User: The target is the Holliday junction resolvase RusA from Halanaerobium, an enzyme that cuts four-way DNA junctions, and the binder is an antibody Fv.
Target sequence: MEKFGFVVAGRPVPAQRMTQKSKWTKRARKSLQYQRDIAWLWKKASKGKKLKGDLKLSCEFYFNDKRHGDLSNLVKAVEDGLQYANAFDNDKQIKRYGKTGIFFDDEPRVVIRIEEI
Starting Fv, VH and VL: VH: EVQLQESGPSLVKPSQTLSLTCSVTGDSVSSNGWSWIRKFPGNKLEYMGYIKDDRDKFYHPSLKSRISITRDTSKNQYYLQLNSVTTEDTATYYCASLRLDVWGAGTTVTVSS VL: DIVLTQSPATLSVTPGDSVSLSCRASQSVDFDLHWYQQKSHESPRLLIKYVAISMSGIPSRFSGSGSGTDFTLSINSVETEDFGMYFCQQRKGPLRTFGGGTKLEIK

Co-folded model of the target and the binder:
């Protein structure tokens, strides 16, 4: 039963849906960079381990104001970042969410936990 | 960009009150939480407390009976008051924002008769 | 109260050595463990926040690891500028407790 956790500092950035004629190049770059930061910190925490079988993902998103994106897009950014890091083969492996939500305090961040179930 | 500067006496007699001022530049004192931290001889750090606003403060339990942290938004300053000092309060005192990772240069206060 | 115990108290090394500094918490601090450096006559400087996140401008030879109660600051190939005091700090509760420190000194 493998279990990992880590923190990504900074204001959580939601996944961006890229559509035809998108003018959100800066937002898309910011979203992709956030996912690369997730991937880098995953690799540090896990030493590049790939998780197999069914998974439980927990994402606690902390904001220092009430201006935040939708929870579903925030979770997708974490899932995409972890998949980019090869933390798992397919996000279908994620069968459950643990403690996941939007919270408020002075330090914008996300606390990510992922474990084999 | 954000800078903190401590000011106050370098020598205080036992049983007196130690009063220090932290001047904040580059940010409003009302937009952040601000801490006092001291370093004893022997290189030990002690977190003394913080103020975010007049109703959101924290004091170290061992100091709670004699410490007060206050602020003045019009002067952009916050303050430490430590009553009934003893020689064991001799230390270098820092004002800081832990969230911003900004520290003053520190001021050394000696408590001696 | 959460007590942080750092070991060793003093670590004597030659420049170029790689070292690890330990910090143990009396109860879980989850990921709210941070590392400071303080050189003589300077204010503390945050090196690593949330266990493993290096602050801007911190050399890559510094890295952090751990979770819960056991944490490590690693310095690969110590440079002469690295000598000084190292403190862990927890921020899980409002009492932001510091560890007792490790002095890194030249052998």
């Amino acid at each position: 039963m493998e279990k990992f956790g880590f923190v990504v500092a900074g204001r959580p950035v939601p996944a961006q849906r890229m559509t035809q004629k998108s003018k959100w190049t800066k937002r898309a770059r910011k979203s992709l960079q956030y996912q690369r930061d997730i991937a880098w910190l995953w690799k540090k925490a896990s030493k590049g381990k790939k998780l197999k079988g069914d998974l439980k993902l927990s994402c606690e998103f902390y904001f220092n104001d009430k201006r935040h994106g939708d929870l579903s897009n925030l979770v997708k950014a974490v899932e995409d970042g972890l998949q980019y890091a090869n933390a798992f083969d397919n996000d279908k492996q994620i069968k459950r969410y643990g403690k996941t939500g939007i919270f408020f305090d002075d330090e914008p961040r996300v606390v990510i936990r992922i474990e084999e179930i | 960009e954000v800078q903190l500067q401590e000011s106050g006496p370098s020598l205080v007699k036992p049983s007196q009150t130690l009063s220090l001022t932290c001047s904040v530049t580059g940010d409003s004192v009302s937009s952040n939480g601000w801490s006092w931290i001291r370093k004893f001889p022997g290189n030990k750090l002690e977190y003394m407390g913080y103020i975010k606003d007049d109703r959101d403060k924290f004091y170290h339990p061992s100091l709670k009976s004699r410490i007060s942290i206050t602020r003045d938004t019009s002067k952009n300053q916050y303050y430490l008051q430590l009553n009934s000092v003893t020689t064991e309060d001799t230390a270098t005192y820092y004002c800081a924002s832990l969230r911003l990772d900004v520290w003053g240069a520190g001021t050394t206060v000696t408590v001696s008769s | 109260d959460i007590v942080l115990t750092q070991s060793p108290a003093t670590l004597s090394v030659t420049p170029g050595d790689s070292v690890s500094l330990s910090c143990r918490a009396s109860q879980s601090v989850d990921f709210d463990l941070h590392w400071y450096q303080q050189k003589s006559h300077e204010s503390p400087r945050l090196l690593i926040k949330y266990v493993a996140i290096s602050m801007s401008g911190i050399p890559s030879r510094f890295s952090g690891s751990g979770s819960g109660t056991d944490f490590t600051l690693s310095i690969n190939s110590v440079e002469t500028e690295d000598f000084g005091m190292y403190f862990c700090q927890q921020r899980k509760g409002p009492l932001r407790t510091f560890g007792g420190g490790t002095k890194l000194e030249i052998k």
Where on the target does the Fv sit, and how are binding and structure judged?

Advisor: Everything here is computed: the poses are modelled, and the rankings come from a model's view of the interface, not from any measurement. Whether any of these designs really binds is unknown.

The site combines a strand surface (G5, F6, V7, A9, R109, R113), a helix (W40, L41, K44, A45) and loops (N64, D106, E107, P108). So it offers a nonpolar patch, basic side chains and an acidic loop. Below, binder residues carry a VH or VL label and the rest belong to the target; numbering is sequential along each chain.

In the starting model, VH K52 forms a salt bridge with D106, and VH R99 lies against D106 and E107. VL D30 forms a salt bridge with R113. VL F31 covers G5, F6, V7 and V111, VL Y50 touches V7 and R109, and VL I53 rests on V7, V8 and A9. The backbone of VL A52 hydrogen-bonds to K44.

User: Take VL D30E in CDR-L1 with VL Y50G in CDR-L2. How does that variant compare with the start?

Advisor: It ranks far lower, so the starting Fv remains the working design. D30 had its salt bridge to R113 and Y50 its contacts with V7 and R109; the model places neither replacement with confidence. Glutamate keeps the acid, whereas glycine has no side chain to cover V7, so Y50G may be the costlier change, though the pair doesn't prove it.

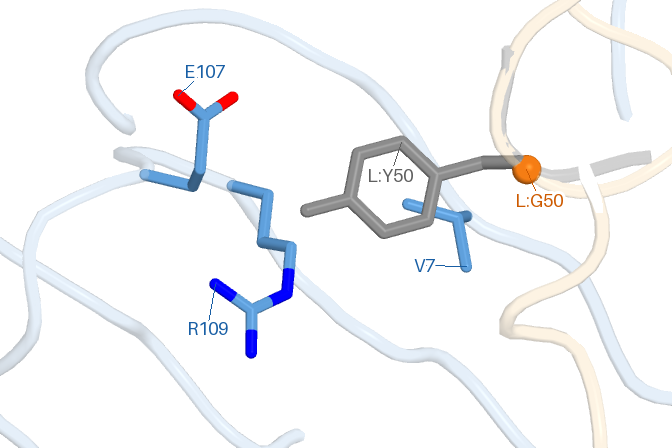
VL Y50G laid onto the earlier design's pose, old side chain gray and new one orange, with target V7, E107 and R109 in blue. Throughout, dashed lines are the polar contacts of just the one model drawn; only those that persist from model to model count as bonds in the text.

User: Next, VH L100G in CDR-H3 together with VL A52Y in CDR-L2?

Advisor: This variant ranks far higher and becomes the working design, carrying both substitutions. VL Y52 keeps the backbone hydrogen bond to K44 and adds side-chain contact with F6, K44 and A45. A large aromatic ring probably covers this patch better than alanine's methyl group. VH position 100 has no steady target contact before or after, so the contacts can't say what L100G contributes. There are small losses too: F31 leaves V111 and I53 leaves V7.

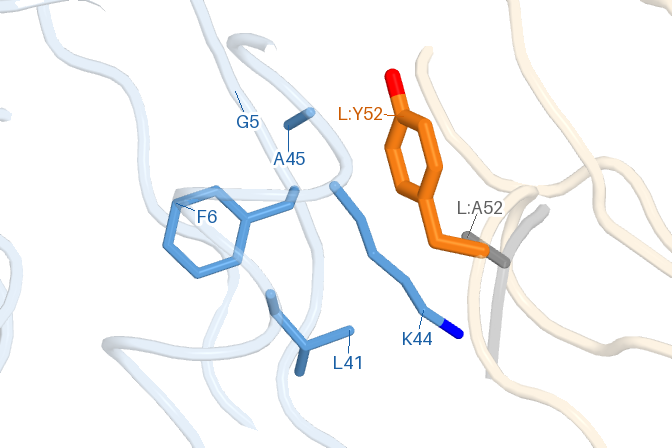
VL A52Y beside target G5, F6, L41, K44 and A45.

User: From there, what do VL F31H in CDR-L1 and VL Y50V in CDR-L2 do?

Advisor: They send the ranking far lower, and both are dropped. In the working design, F31 covers G5 and F6, while Y50 touches V7, E107 and R109 and hydrogen-bonds to E107. The variant has no dependable pose to compare. Valine can't make a side-chain hydrogen bond, which may be part of the cost; histidine's share is unresolved.

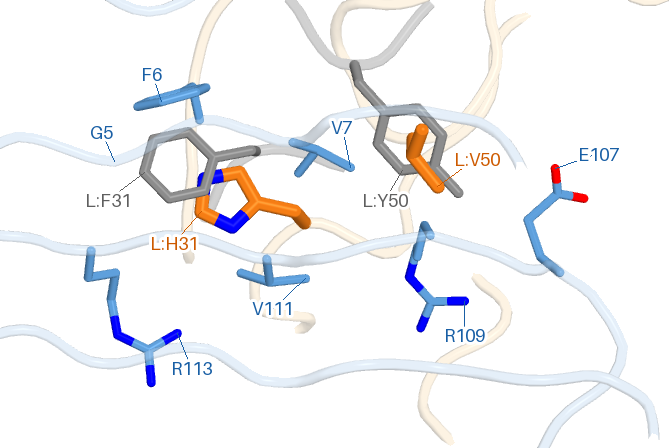
VL F31H and Y50V near target G5, F6, V7, E107, R109, V111 and R113.

User: And VL D30S in CDR-L1, paired with VL I53L in CDR-L2?

Advisor: Far lower again, so D30 and I53 stay. D30 holds the salt bridge to R113, and I53 now rests on L41. The model gives no trustworthy placement for either new residue. Serine is uncharged and can't replace that salt bridge, a likely loss, but I53L changed at the same time.

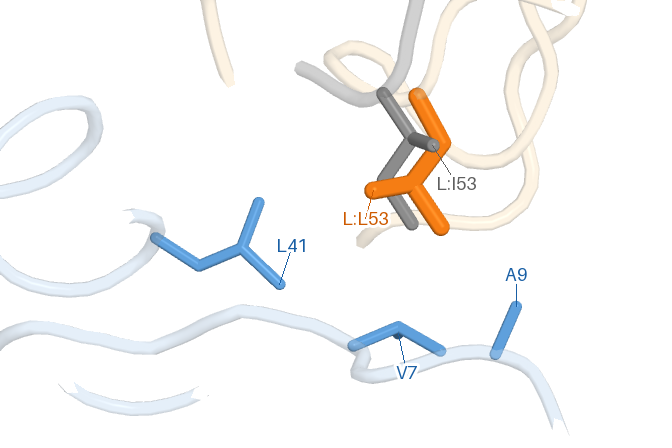
VL I53L near target V7, A9 and L41.

User: Consider two CDR-L2 substitutions, VL Y50R and VL Y52W.

Advisor: The variant ranks far lower and is set aside. Y50 had been touching V7, E107 and R109, with its hydrogen bond to E107; Y52 had been covering F6, K44 and A45. Neither new side chain is confidently posed. Arginine brings a positive charge towards R109, which may be unfavorable. Tryptophan is still aromatic, and its own effect can't be separated out.

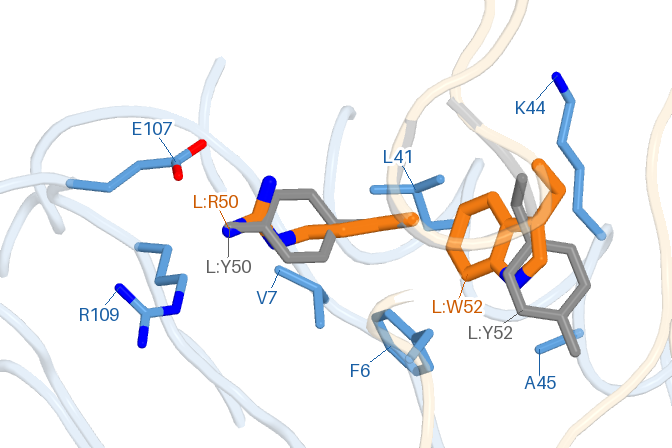
VL Y52W and Y50R laid onto the earlier design's pose, with target F6, V7, L41, K44, A45, E107 and R109.

User: What about VL Y50I with VL Y52F, at the same two positions?

Advisor: It too ranks far lower, leaving both tyrosines in the working design. The model is unsure where the new residues go, so their contacts can't be read. Both substitutions remove a hydroxyl, and isoleucine in particular can't keep the hydrogen bond to E107. That is a plausible reason, not an isolated one.

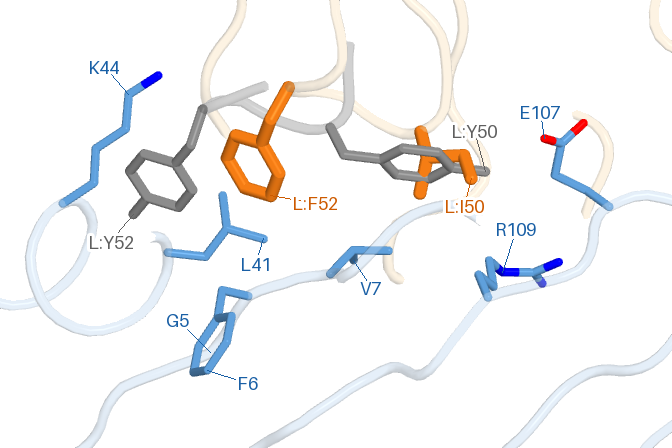
VL Y50I and Y52F around target G5, F6, V7, L41, K44, E107 and R109.

User: Now VL I53A and VL S54A, neighbors in CDR-L2?

Advisor: The variant ranks lower, though the drop is smaller than the previous ones, and neither substitution is kept. I53 rests on L41, but A53 makes only slight contact there. S54 had a marginal contact with K44, and A54 has none that lasts. Framework residue VL K49 picks up contact with A9. Alanine's smaller side chain probably leaves L41 less well covered.

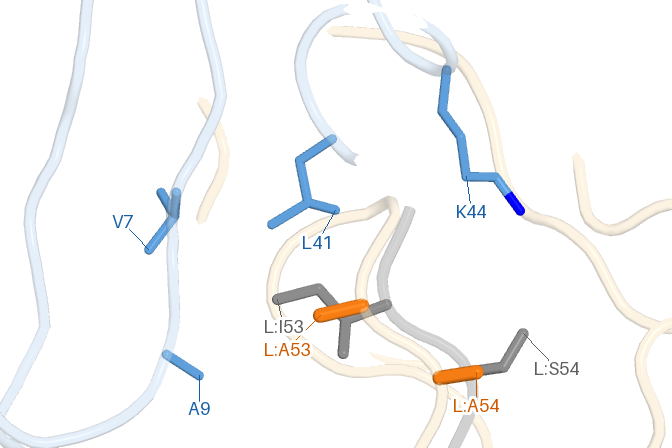
VL I53A and S54A near target V7, A9, L41 and K44.

User: Suppose CDR-L2 takes VL Y52V and VL I53F instead.

Advisor: That ranks lower, and the working design is unchanged. V52 gives up F6, K44, A45 and the backbone hydrogen bond to K44, touching L41 instead. F53 moves from L41 to A9. VL K49 gains a salt bridge with E107, evidently without making up the difference. Valine is smaller than tyrosine and has no ring, so it probably covers less of the patch.

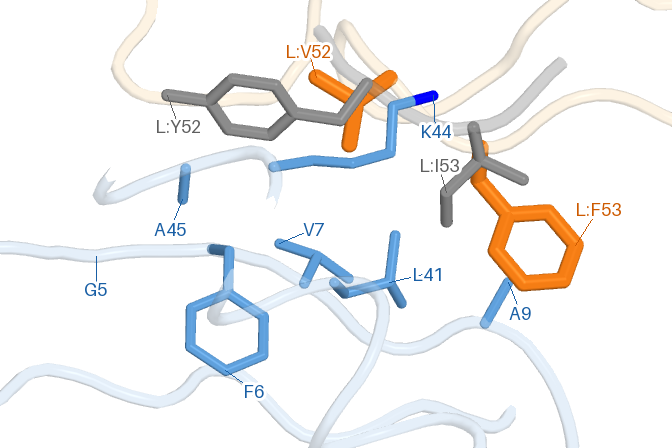
VL Y52V and I53F near target G5, F6, V7, A9, L41, K44 and A45.

User: Try VH D53S in CDR-H2 alongside VL D30E in CDR-L1.

Advisor: This one ranks higher, and both substitutions are carried forward. VH D53 had no steady contact; S53 hydrogen-bonds to D106 through both its backbone and its side chain. Swapping an acid for a neutral residue beside acidic D106 probably eases repulsion. VL E30 preserves the salt bridge to R113, so the longer acid is at least compatible here. In exchange, VH K52 loses its salt bridge to D106 and VL Y52 lets go of F6.

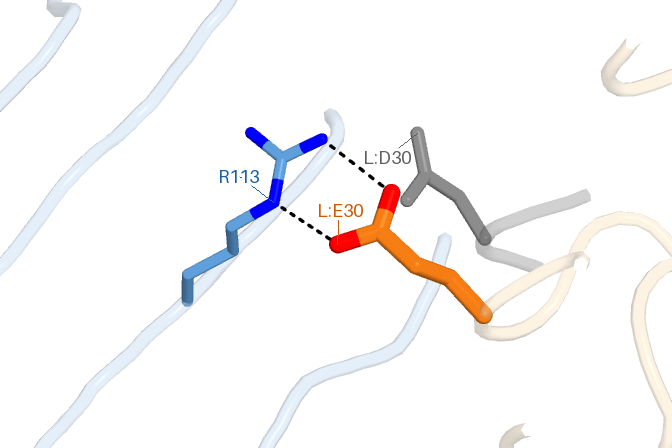
VL D30E facing target R113.

User: With serine now at VH 53, what happens with VH S53G and VL I53L?

Advisor: The ranking falls far lower, so S53 and I53 remain. G53 has no steady contact, and both hydrogen bonds to D106 disappear. L53 still touches L41 and adds A9, while Y52 regains F6, so the light-chain contacts don't explain the fall. The lost bonds to D106 are the likelier reason, since glycine has no side chain to offer one.

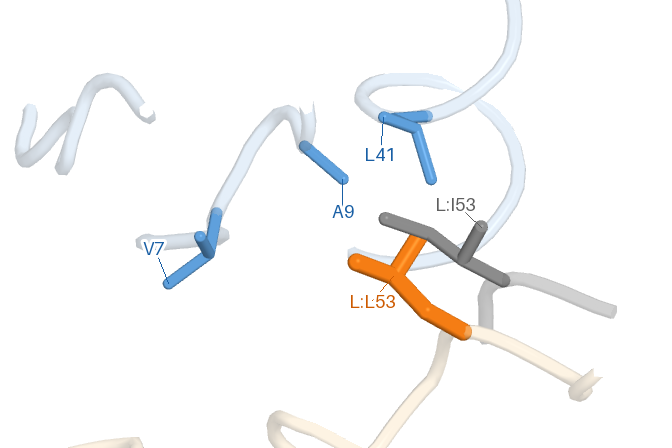
VL I53L near target V7, A9 and L41.

User: And VH R99Y in CDR-H3 with VL Y52R in CDR-L2?

Advisor: Far lower, and neither is adopted. R99 had a side-chain hydrogen bond to the backbone of D106 and contact with E107; Y99 touches both residues without that bond. R52 keeps A45 and a backbone hydrogen bond to K44 but loses L41, as does I53. New contacts appear: VH L98 on D106, a K49 salt bridge to E107, and a Y50 hydrogen bond to R109. Losing a positive charge beside the acidic loop may outweigh them.

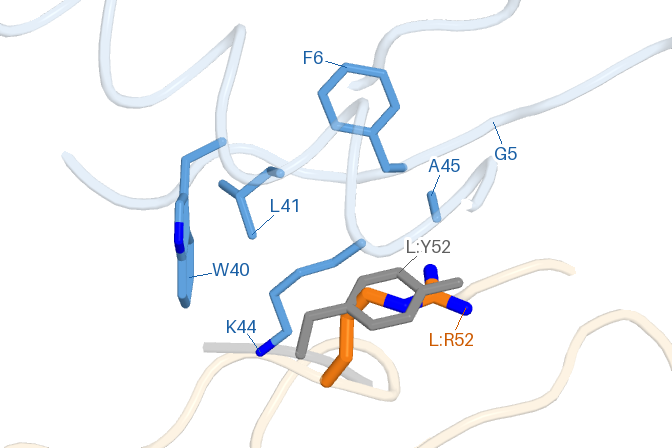
VL Y52R near target G5, F6, W40, L41, K44 and A45.

User: How does VL Y52R fare with the framework substitution VL K49V?

Advisor: The variant ranks lower, and Y52 and K49 stay. R52 retains L41, K44 and A45, and its side chain gains a hydrogen bond to the backbone of K44. K49 had only a slight contact with A9, and V49 has none that is steady. These contacts don't account for the drop. Placing a positive charge near K44 may be part of it.

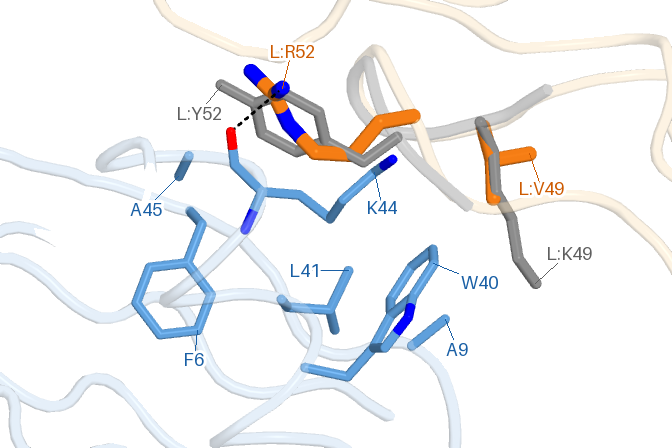
VL Y52R and K49V near target F6, A9, W40, L41, K44 and A45.

User: Next in CDR-L2, VL Y50R and VL Y52Q?

Advisor: It ranks far lower and goes no further. R50 stays on V7 and R109 and forms a salt bridge with E107, but its charge sits close to that of R109, a probable penalty. Q52 has only faint contact with F6, V7, L41 and K44. K49 gains a salt bridge with E107, while VH S53 loses both hydrogen bonds to D106 and VL I53 loses L41.

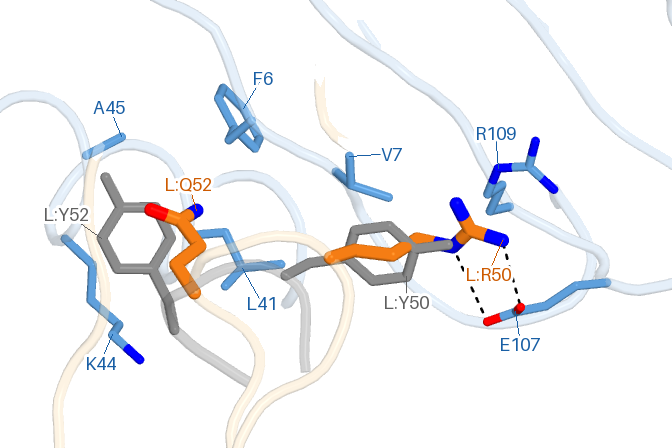
VL Y50R and Y52Q near target F6, V7, L41, K44, A45, E107 and R109.

User: And VL Y50L with VL Y52N?

Advisor: That pair ranks lower, so the tyrosines stay. L50 still touches V7, E107 and R109, but without the hydrogen bond to E107. N52 keeps just a light contact with K44; a small polar side chain probably covers this patch poorly. In the heavy chain, R99 exchanges its hydrogen bond to the D106 backbone for contact with D106 and a salt bridge to E107. L98 also reaches D106, but S53 loses both its hydrogen bonds there.

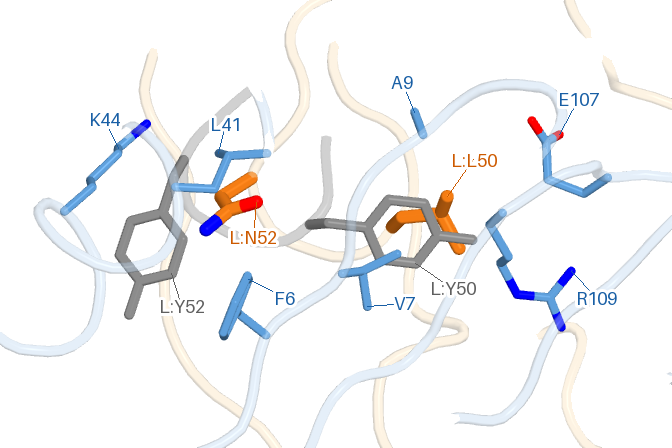
VL Y50L and Y52N near target F6, V7, A9, L41, K44, E107 and R109.

User: Turning to the heavy chain, what of VH S53H in CDR-H2 and VH L98R in CDR-H3?

Advisor: The variant ranks about level with the working design, which therefore keeps S53 and L98. H53 gives up the hydrogen bonds to D106 but lies against D105 and D106. L98 had only a slight contact with D106; R98 forms salt bridges with D105 and D106, and VH K52 gains one with D105. Basic side chains suit this acidic loop, yet the new contacts may simply offset the lost bonds.

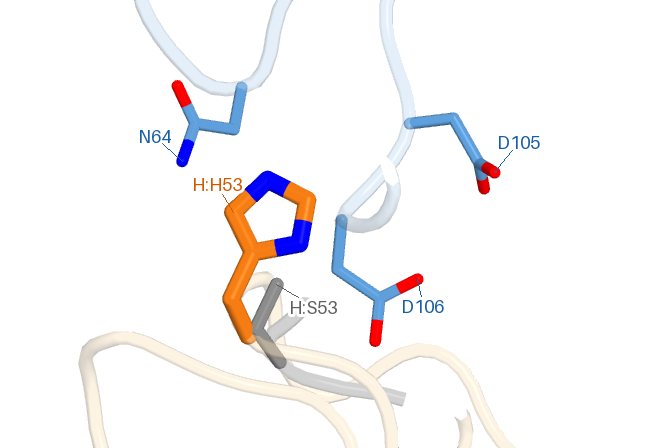
VH S53H beside target N64, D105 and D106.

User: What if both VH S53Y and VH R99Y are made?

Advisor: Together they rank far lower, and both are rejected. Y53 touches D106 but lacks serine's two hydrogen bonds. Y99 touches D106 and E107 but loses the arginine's hydrogen bond to the D106 backbone, and VL I53 comes off L41. Tyrosine has no positive charge to offer the acidic loop, a likely handicap at position 99.

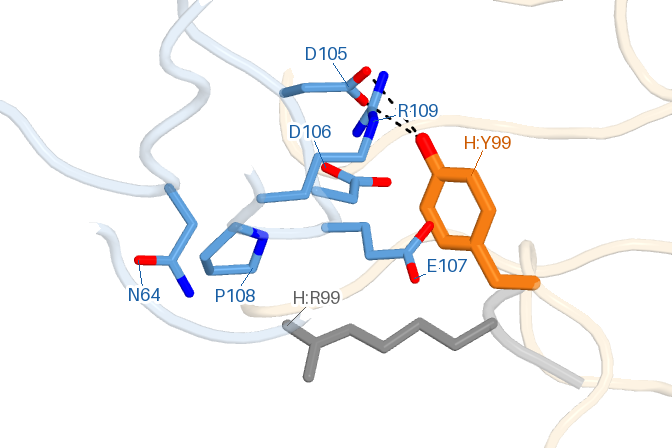
VH R99Y near target N64, D105, D106, E107, P108 and R109.

User: Finally, VH L98H in CDR-H3 with VL Y52E in CDR-L2?

Advisor: This ranks far lower, and the working design stands. E52 keeps L41, K44 and A45 and adds a backbone hydrogen bond to K44, so its own contacts don't explain the result. H98 loses the slight touch on D106. Elsewhere, S53 loses its backbone hydrogen bond to D106, R99 loses E107, and I53 shifts from L41 to V7 and V8, while K49 gains a salt bridge with E107. Weaker contact with the acidic loop may contribute.

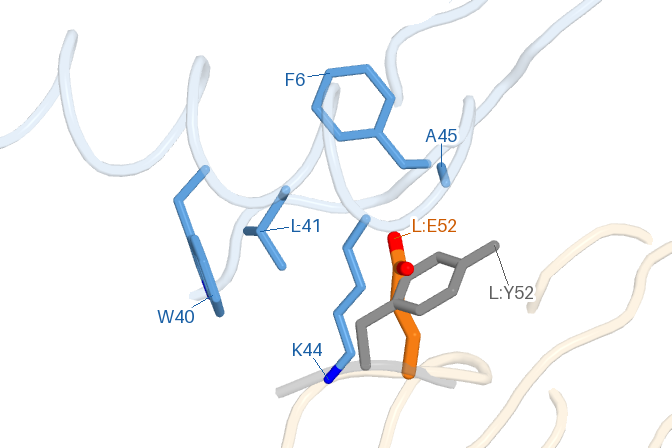
VL Y52E near target F6, W40, L41, K44 and A45.

User: Which design finishes on top, and what does it contain?

Advisor: The best is the one reached with VH D53S and VL D30E, built on VH L100G and VL A52Y. It ranks far higher than the start, and its predicted interface is confident.
Final Fv, VH and VL: VH: EVQLQESGPSLVKPSQTLSLTCSVTGDSVSSNGWSWIRKFPGNKLEYMGYIKSDRDKFYHPSLKSRISITRDTSKNQYYLQLNSVTTEDTATYYCASLRGDVWGAGTTVTVSS VL: DIVLTQSPATLSVTPGDSVSLSCRASQSVEFDLHWYQQKSHESPRLLIKYVYISMSGIPSRFSGSGSGTDFTLSINSVETEDFGMYFCQQRKGPLRTFGGGTKLEIK

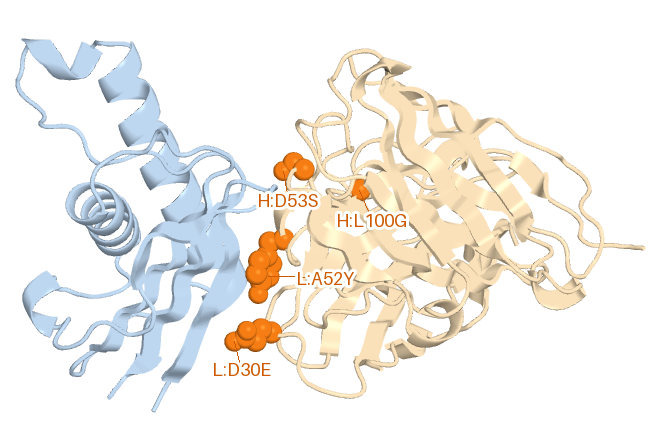
The whole modelled complex, target in pale blue and binder in pale orange, with VH S53, VH G100, VL E30 and VL Y52 as orange spheres.

User: So what does this target want from a binder?

Advisor: The predictions favor a light chain that covers the strand and helix and a heavy chain that holds the acidic loop. At VL 52, tyrosine is favored: it covers L41, K44 and A45, and every replacement tried ranks lower, though always alongside another change. At VL 50, tyrosine is also favored, pairing contact with V7 and R109 with a hydrogen bond to E107. Glycine, nonpolar residues and arginine all accompany losses there, again never alone.

VL 53 favors isoleucine against L41; alanine, phenylalanine and leucine all appear in lower-ranked pairs. VL 30 wants an acid for R113, with glutamate in the best design. Aromatic F31 covers G5 and F6, but only one paired variant tests it.

Opposite D106 and E107, VH 99 favors arginine, and tyrosine falls far lower in both its pairings. VH 53 suits a small residue that can hydrogen-bond, such as serine; histidine with L98R holds level, while glycine and tyrosine appear in much lower-ranked pairs. What to avoid, then, is acid facing the acidic loop, extra positive charge beside R109, and small or poorly covering side chains at VL 50 and 52. The value of VH L100G remains open, because it was never separated from A52Y.